The surface this binder covers is a patchwork of loops, a short helical stretch and a few strand residues on a bacterial HIT family protein. The binder is a 91-residue helical miniprotein. Its structures and binding changes all come from computational prediction, and none has been observed experimentally.

Target sequence: MTTPAGPCPLCSADGGLVLWRDAALRVVLAGEPEWPGFCRVIWREHVAELTDLADDDRARVMRAVSATEAALRTLLAPDKINLASLGNLVPHLHWHVIPRWRDDSRFPAPIWAPALREAAPRVVPADFESRLIREIRGRLGPERDAPRPMA

Starting binder sequence: MSERERKFKKFLKKLEKELVEFLKISPENPNLQKLLKEIRKLFKKAENFSQEFRFAIEVHIEQFFKKEGRSSAEFREFLKKFRKLYKKIFQ

Structure prediction before any mutation:
């Protein structure tokens, strides 16, 4: 059972540039220049853990994670995708979806580890964000109700 | 005071100044002071200044912008300044 929305920032803030949204969740762009396309899938209601969700809602969030991964693979052909929930500092359910390249600053370590080498921001086409929105929408369908901000 | 604490103190002071100047608000603004308190709580929990710590701060700043009635575009503009500051101090 979810708790009512609290003072958690992900209850009211987007957590990134919104790429796609429905009544249950949103997909946002993290805006990391070294990992273009690094996204988060953020559940709308305040729950801390994946298993706080009922089966249908668990499937719904993982479908969004999978669609986001598929979109990134199509657009960027990264060497690997990393999927991570974590949430130790912001315990509101979200999944990181991270494209990885063998020459990024941390590979093969997680992006949260110390850098192993220098790496420049990775260049993407000017219309990358538009293409990503279209790819995600093609996999998840049209956007639905957006959540209202908390007062 | 440790190097980690010194960097954080410097970061927080500069962040407060940049928010005051960008939003043209009082340093005594109650929402600003609440934001700074929340960031200090995050620092107590964090082990390092990784992207996870930065993300936690960013979503608190975004929430603060919304409480101050500021647009998403204003927040995105400030976020560019914030990320430059974060990199300068912690990297």
């Amino acid at each position: 059972m979810t708790t009512p929305a609290g003072p958690c920032p992900l209850c009211s803030a987007d957590g990134g540039l919104v790429l796609w949204r429905d009544a249950a969740l949103r997909v946002v762009l993290a805006g990391e220049p070294e990992w273009p396309g690094f996204c988060r899938v953020i559940w709308r209601e305040h729950v801390a853990e994946l298993t706080d969700l009922a089966d249908d809602d668990r499937a719904r969030v993982m479908r969004a994670v999978s669609a986001t991964e598929a979109a990134l693979r199509t657009l960027l052909a990264p060497d690997k995708i990393n999927l991570a929930s974590l949430g130790n500092l912001v315990p509101h359910l979200h999944w990181h979806v991270i494209p990885r390249w063998r020459d990024d600053s941390r590979f093969p370590a997680p992006i949260w580890a110390p850098a192993l080498r220098e790496a420049a921001p990775r260049v993407v086409p000017a219309d990358f964000e538009s293409r990503l929105i279209r790819e995600i929408r093609g996999r998840l369908g049209p956007e639905r109700d957006a959540p209202r901000p908390m007062a | 005071m440790s190097e980690r604490e010194r960097k954080f103190k410097k970061f927080l002071k500069k962040l407060e100044k940049e928010l005051v100047e960008f939003l043209k608000i009082s340093p005594e603004n109650p929402n600003l002071q609440k934001l700074l308190k929340e960031i200090r709580k995050l620092f107590k929990k964090a082990e390092n200044f990784s992207q996870e710590f930065r993300f936690a701060i960013e979503v608190h700043i975004e929430q603060f912008f919304k409480k101050e009635g500021r647009s998403s575009a204003e927040f995105r503009e400030f976020l560019k300044k914030f990320r430059k500051l974060y990199k300068k101090i912690f990297q």

The binder's third helix does most of the touching, running from the target's Trp112 and Glu32, past Leu89, to the stretch from Pro7 to Gly15. Every substitution below is in the binder, and each candidate is built on and compared with the best design so far, initially the starting sequence.

The first candidate combines L42Y, R54H and E62R, and the modelled interaction gets much weaker. In the starting binder, Leu42 grazes the target's Leu89, Arg54 forms a salt bridge with the target's Glu32, and Glu62 hydrogen-bonds to the target backbone at Asp14 and Gly15. The variant has no reliable predicted placement. Giving up both polar interactions could be costly, but the substitutions cannot be judged separately.

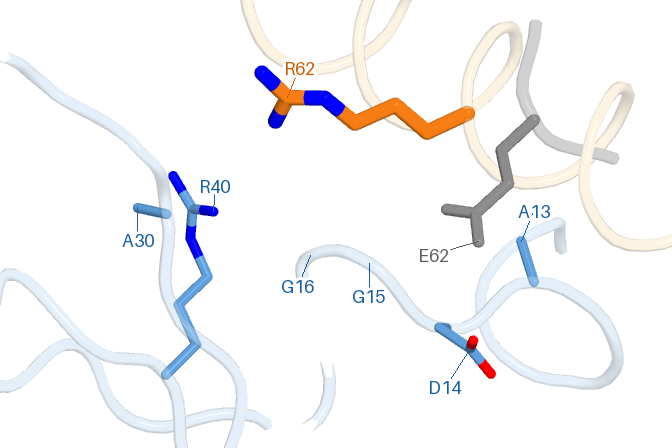
E62R is overlaid on the earlier pose near the target's Ala13, Asp14 and Gly15, with the old side chain gray, the new one orange and target residues blue. Here and below, any dashes link polar atoms that lie close in one sampled model; some don't hold up in repeat predictions, and the text doesn't count them.

A46E, F53H and F55L together are strongly disfavored by the calculation. The binder's Phe53 normally rests on the target's Leu89, which Ala46 just brushes, while Phe55 lies against the target's Leu10, Gly15, Arg40 and His94. The new binding geometry is uncertain. Plausibly, polar groups beside a leucine and a smaller side chain at 55 both erode nonpolar packing.

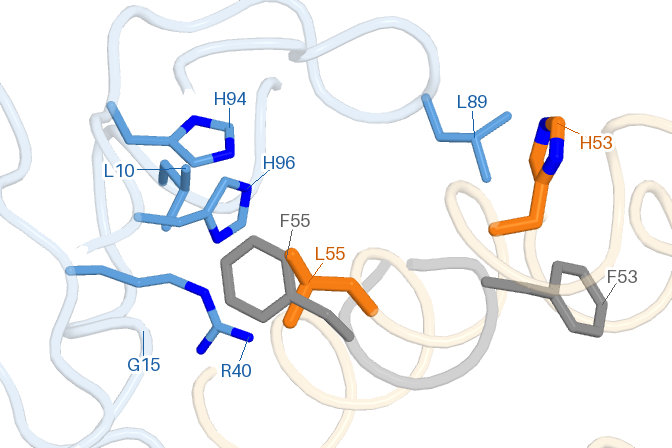
F55L and F53H are laid onto the earlier pose beside the target's Leu10, Arg40, Leu89 and His94.

With E52H, R54N and E62H, the complex is predicted to be greatly destabilized. The binder's Glu52 only skims the target's Leu86 to Leu89 and Trp112, so the more obvious sacrifices are Arg54's charge pairing and Glu62's backbone bonds. That is an inference, since the model cannot settle on a bound arrangement.

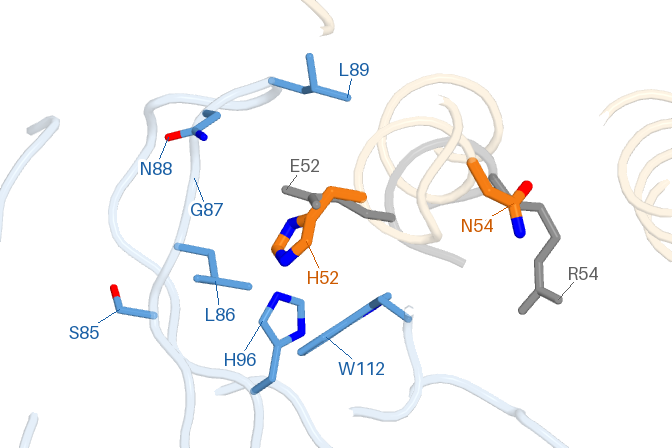
E52H and R54N are shown with the target's Leu86, Asn88, Leu89 and Trp112.

E62V on its own makes the modelled interaction far weaker. The binder's Glu62 sits close to the target's Asp14, so removing its negative charge might look helpful. But valine cannot accept hydrogen bonds through its side chain, and it keeps only the contact with the target's Ala13, which the binder's Lys66 now loses. The bonds to the target's Asp14 and Gly15 backbone appear to outweigh the repulsion.

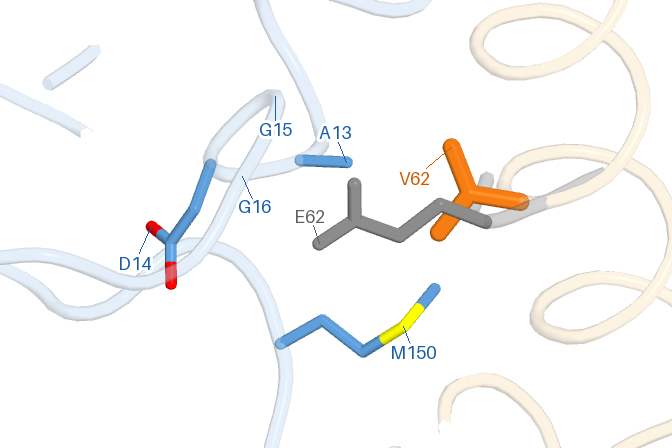
E62V is shown beside the target's Ala13, Asp14 and Gly15.

The next candidate carries E62K, which the calculation heavily disfavors. Lysine could in principle pair with the target's Asp14, yet no dependable complex emerges. Its amine donates hydrogen bonds where glutamate accepts them, so it probably cannot take over the grip on the target's backbone.

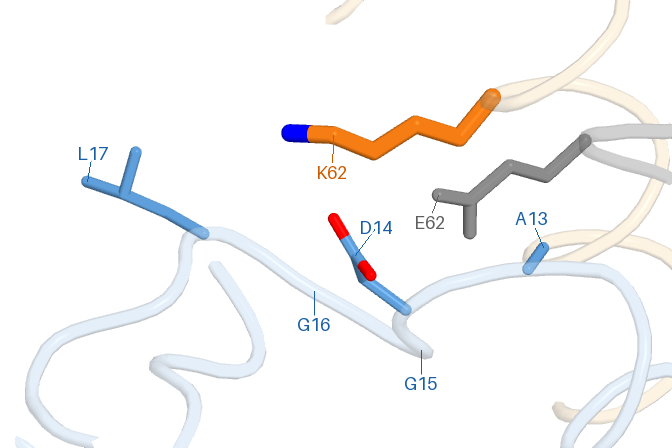
E62K is shown with the target's Ala13, Asp14, Gly15 and Gly16.

L42F, in the binder's second helix, is predicted to destabilize the complex. Leucine hardly reaches the target's Leu89, whereas phenylalanine makes proper contact with it. That looks like a gain, so the contacts do not explain the result.

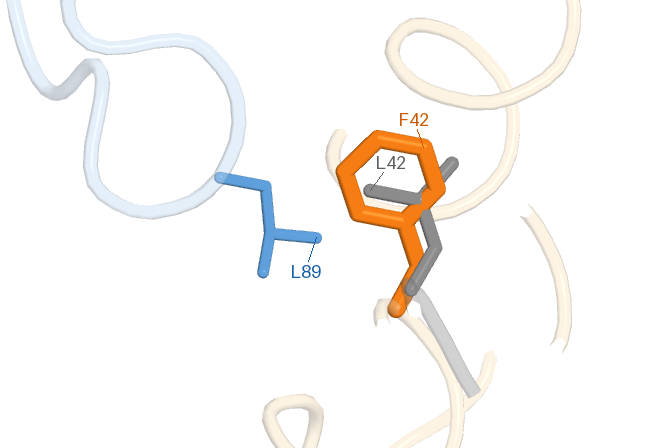
L42F is shown next to the target's Leu89.

Combining F55L, V59L and E62P weakens the modelled interaction sharply, leaving no trustworthy docked structure. The candidate removes the binder's ring at 55, enlarges the valine that touches the target's Pro9 and Leu10, and replaces Glu62 with proline. Proline also tends to distort a helix, so there are several possible causes.

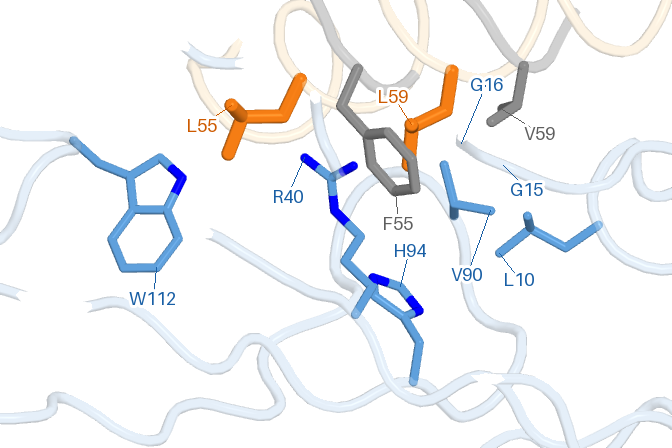
V59L and F55L are superimposed on the earlier pose near the target's Leu10, Arg40, Val90 and His94.

E62D is predicted to destabilize the complex severely, and the binder's position becomes uncertain. Aspartate keeps the carboxylate but is one methylene shorter, so it may fall short of the target's backbone while still being repelled by the target's Asp14. Taken with valine and lysine, this suggests that position 62 needs both glutamate's chemistry and its reach.

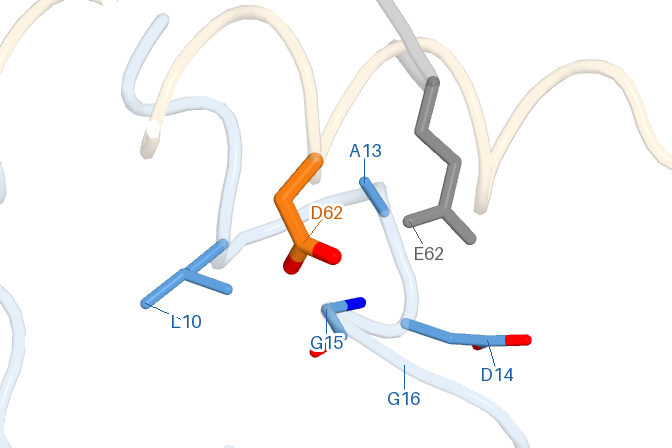
E62D is placed on the earlier pose beside the target's Ala13, Asp14 and Gly15.

With Q51M, the modelled interaction gets stronger. The binder's Gln51, at the start of the third helix, hydrogen-bonds to the target's Glu32 and Trp112 and touches its Phe38. Methionine gives those up, stays against Glu32 and reaches the target's Trp35 and Ile111, while the binder's Phe55 slips off the target's Gly15. A flexible nonpolar chain seems to suit this hydrophobic corner better than an amide. This becomes the best design so far, and Met51 is carried forward.

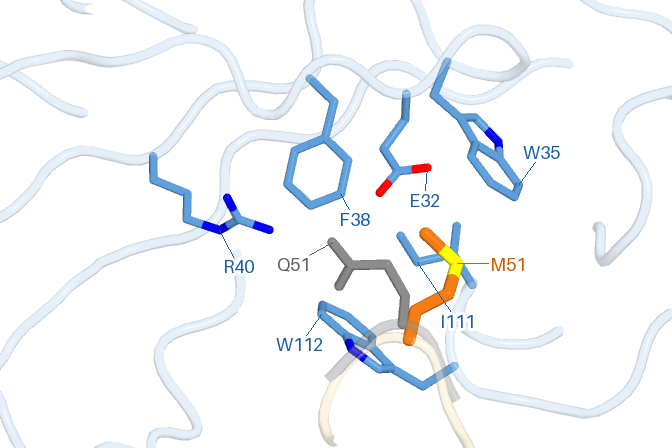
Q51M is shown among the target's Glu32, Trp35, Phe38, Ile111 and Trp112.

F55H is strongly disfavored by the calculation. Histidine hydrogen-bonds to the target's Arg40 and stays against it, but loses phenylalanine's contacts with the target's Leu10 and His94. The binder's Glu52 also picks up the target's Leu89. Apparently a smaller, more polar ring covers too little surface for a new hydrogen bond to compensate.

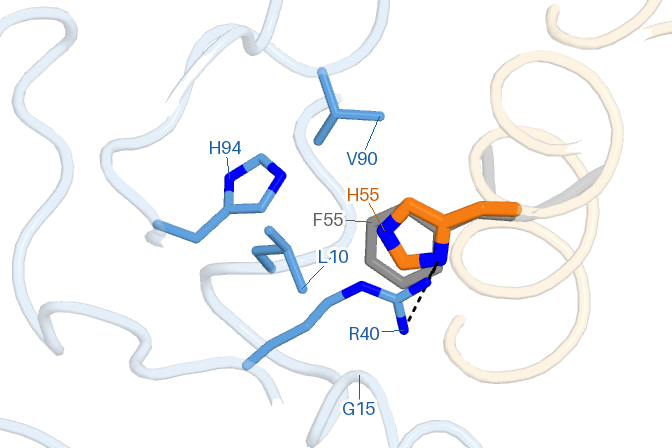
F55H is shown with the target's Leu10, Arg40 and His94.

The candidate with V59Q, H60M and E62H has a much weaker modelled interaction. The binder's Gln59 keeps the target's Pro9 and bonds to its Gly15 backbone, but drops valine's contacts with its Leu10 and Val90. Met60 scarcely reaches Pro9, and His62 holds nothing consistently. The binder's Ala56 also leaves the target's Leu89, and Gln63 leaves the target's Cys8 and Pro9. New contacts from the binder's Glu52 and Gln63, to the target's Gly87 and Ser12 respectively, seem too little to offset this loosening.

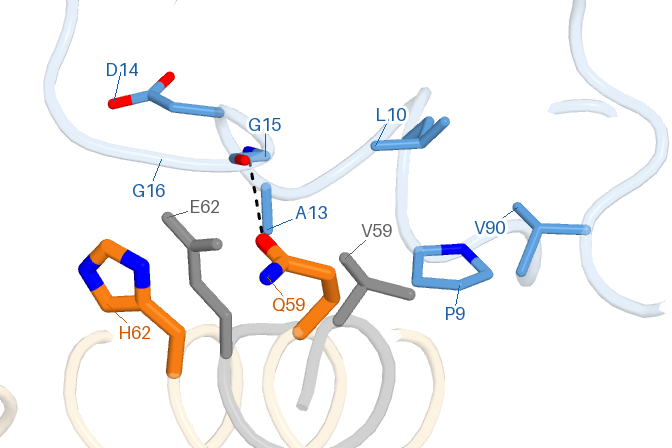
V59Q and E62H are shown near the target's Pro9, Leu10, Asp14, Gly15 and Val90.

A46V, F55W and V59F together are predicted to stabilize the complex. Val46, in a binder loop, reaches the target's Leu89, with which alanine has no lasting contact. Trp55 leaves the target's Leu10, Arg40 and His94 to lie against its Phe38, His96, Ile111 and Trp112, and hydrogen-bonds to its Glu32, presumably through the indole NH. Phe59 keeps valine's contacts with the target's Pro9, Leu10 and Val90 and adds its Gly15 and Arg40.

The rings appear to share the surface, with Phe59 covering some of the ground that position 55 vacates. Elsewhere, the binder's Met51 trades the target's Glu32 for Trp112, its Glu38 meets the target's Pro7, its Phe53 leaves the target's Leu89, and its Glu58 comes near the like-charged target Glu32. No single substitution can take the credit, and all three pass into the new best design so far.

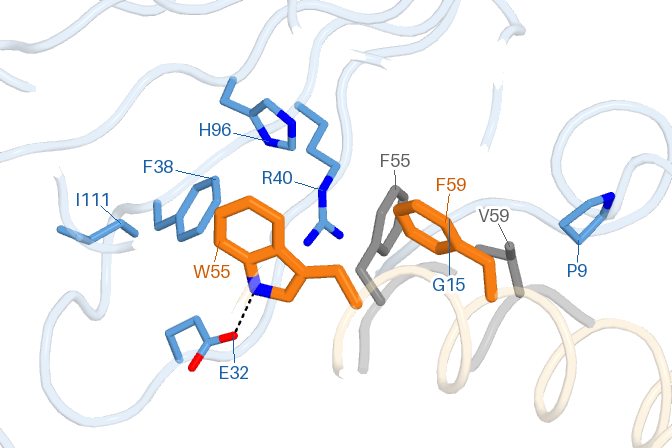
F55W and V59F are shown with the target's Pro9, Glu32, Phe38, Arg40, His96 and Ile111.

The calculation strongly disfavors M51W, F59E and R83L in combination and gives them no convincing bound structure. Tryptophan may crowd the space Met51 fills by the target's Trp35, Ile111 and Trp112, and glutamate puts a charge into Phe59's largely nonpolar site. Leucine cannot reproduce the bonds from Arg83, in the binder's fourth helix, to the target's Glu32 and the backbone of its Ala30 and Gly31. Any of these could contribute.

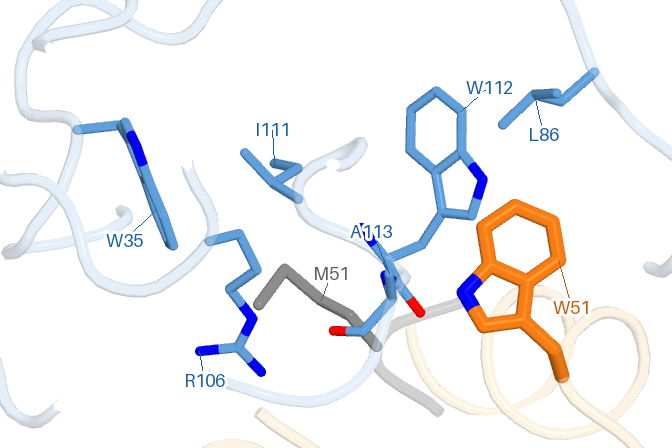
M51W is overlaid on the earlier pose among the target's Trp35, Ile111 and Trp112.

F59Y makes the modelled interaction far weaker, and the binder can no longer be placed with confidence. The only addition is a hydroxyl at the tip of the ring. Phe59 is surrounded by the target's Pro9, Leu10, Gly15, Arg40 and Val90, so there may be no room or suitable partner for that group.

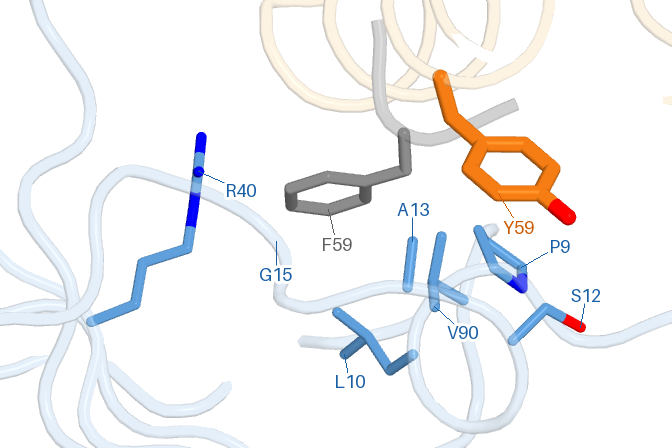
F59Y is shown with the target's Pro9, Leu10, Gly15, Arg40 and Val90.

A candidate bearing E52M, F59P and E62R is predicted to destabilize the complex greatly. The binder's Met52 touches the target's Leu86 and Trp112 just as glutamate does. However, Pro59 retains only the target's Pro9, and Arg62 merely grazes the target's Ala13, without the backbone bond to Gly15. The binder's Lys66 loses its salt bridge to the target's Asp14, and Met51 parts from the target's Trp112. The changes at 59 and 62 are the likelier causes.

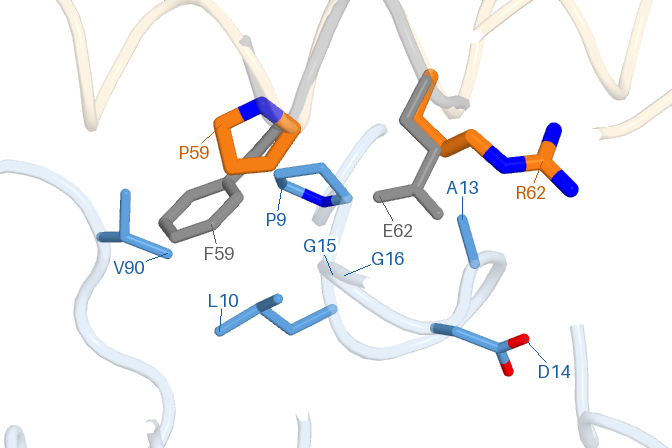
F59P and E62R are shown near the target's Pro9, Leu10, Ala13, Asp14 and Gly15.

Q63Y leaves the modelled interaction essentially unchanged. The binder's Gln63 touches the target's Pro9 and hydrogen-bonds to its Ser12 and Cys8 backbone, while tyrosine simply lies against Pro9 and Ser12. Ring packing seems to make up for the lost bonds. With no clear gain, glutamine stays.

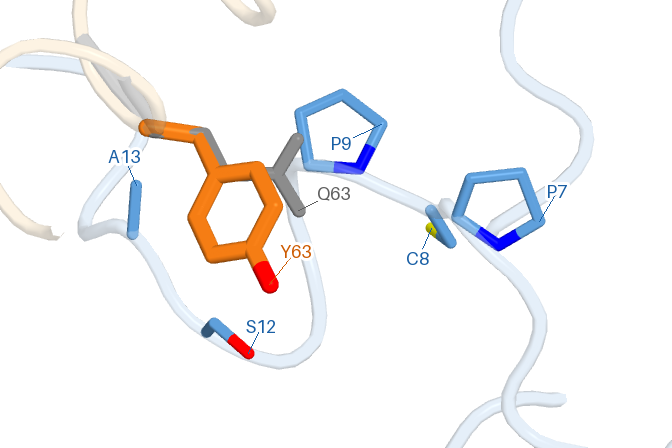
Q63Y is shown beside the target's Cys8, Pro9 and Ser12.

S50K is disfavored by the calculation. Ser50, in the loop before the binder's third helix, now only brushes the target's Trp112, and lysine reaches the target's Pro114 instead. The contacts offer no clear reason for the decline.

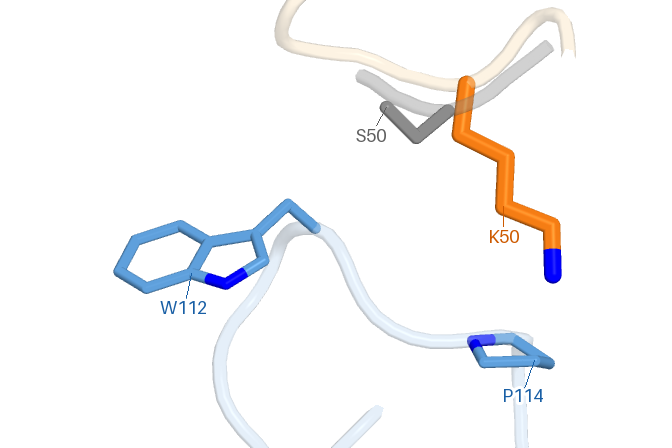
S50K is shown with the target's Trp112 and Pro114.

With E38I, W55L and Q91K, the modelled interaction gets much weaker. The binder's Ile38 loses glutamate's contact with the target's Pro7, and position 91 stays clear of the target either way. Leu55 only skims the target's Glu32, Arg40 and Trp112, giving up tryptophan's hydrogen bond and broad packing. The binder's Leu42, Glu52 and Phe53 settle against the target's Leu89, while Glu52 leaves the target's Leu86 and Glu62 loses its packing against Asp14 on the target. Losing the indole is the most plausible cause, though it is not isolated here.

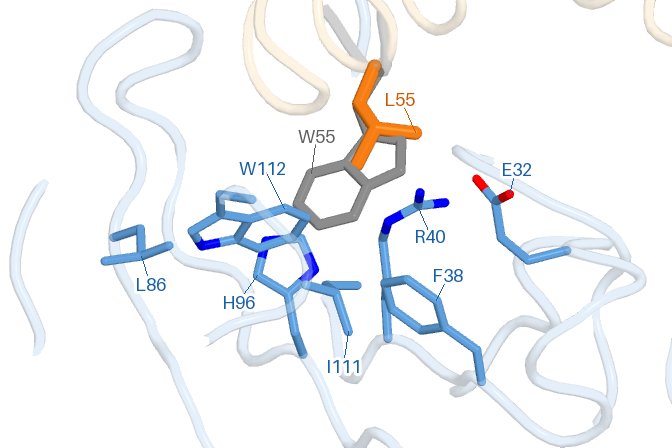
W55L is shown among the target's Glu32, Phe38, Arg40, His96, Ile111 and Trp112.

The best design overall therefore carries A46V, Q51M, F55W and V59F. It is predicted to bind more strongly than the starting design, and its interface is modelled with confidence.

Final binder sequence: MSERERKFKKFLKKLEKELVEFLKISPENPNLQKLLKEIRKLFKKVENFSMEFRWAIEFHIEQFFKKEGRSSAEFREFLKKFRKLYKKIFQ

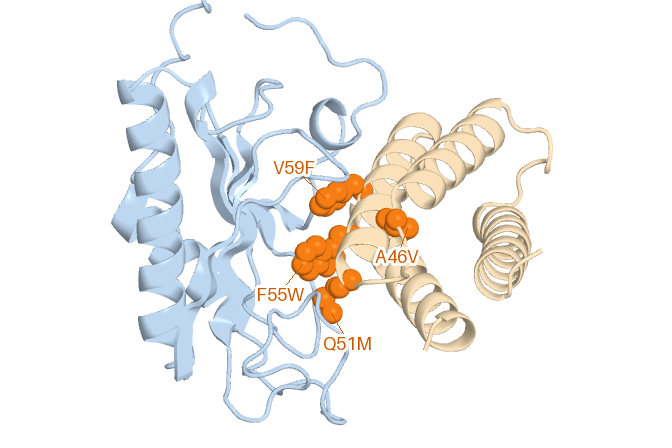
The whole final complex is shown with the target pale blue, the binder pale orange and the side chains that differ from the start as orange spheres.

For this target, the predictions favor a helix with a nonpolar, aromatic center and well-placed polar groups around it. Binder position 51 suits methionine, against the target's Trp35, Ile111 and Trp112. Position 55 suits a large aromatic, with tryptophan also able to bond to the target's Glu32, and position 59 suits phenylalanine over the target's Pro9, Leu10 and Val90. Those two rings are favored as a set with Val46, which meets the target's Leu89.

Binder position 62 calls for glutamate, which reaches the target's Gly15 backbone despite the nearby Asp14. The binder's Arg54 and Arg83, paired with the target's Glu32, look worth keeping, although they are only ever replaced alongside other residues. Position 63 accepts glutamine or tyrosine.

The predictions argue against shortening, neutralizing or reversing the charge of Glu62, against smaller side chains at 55, and against polar groups or proline at 59, where even tyrosine is disfavored. They also discourage phenylalanine at 42 and lysine at 50, where a new contact still comes with weaker predicted binding.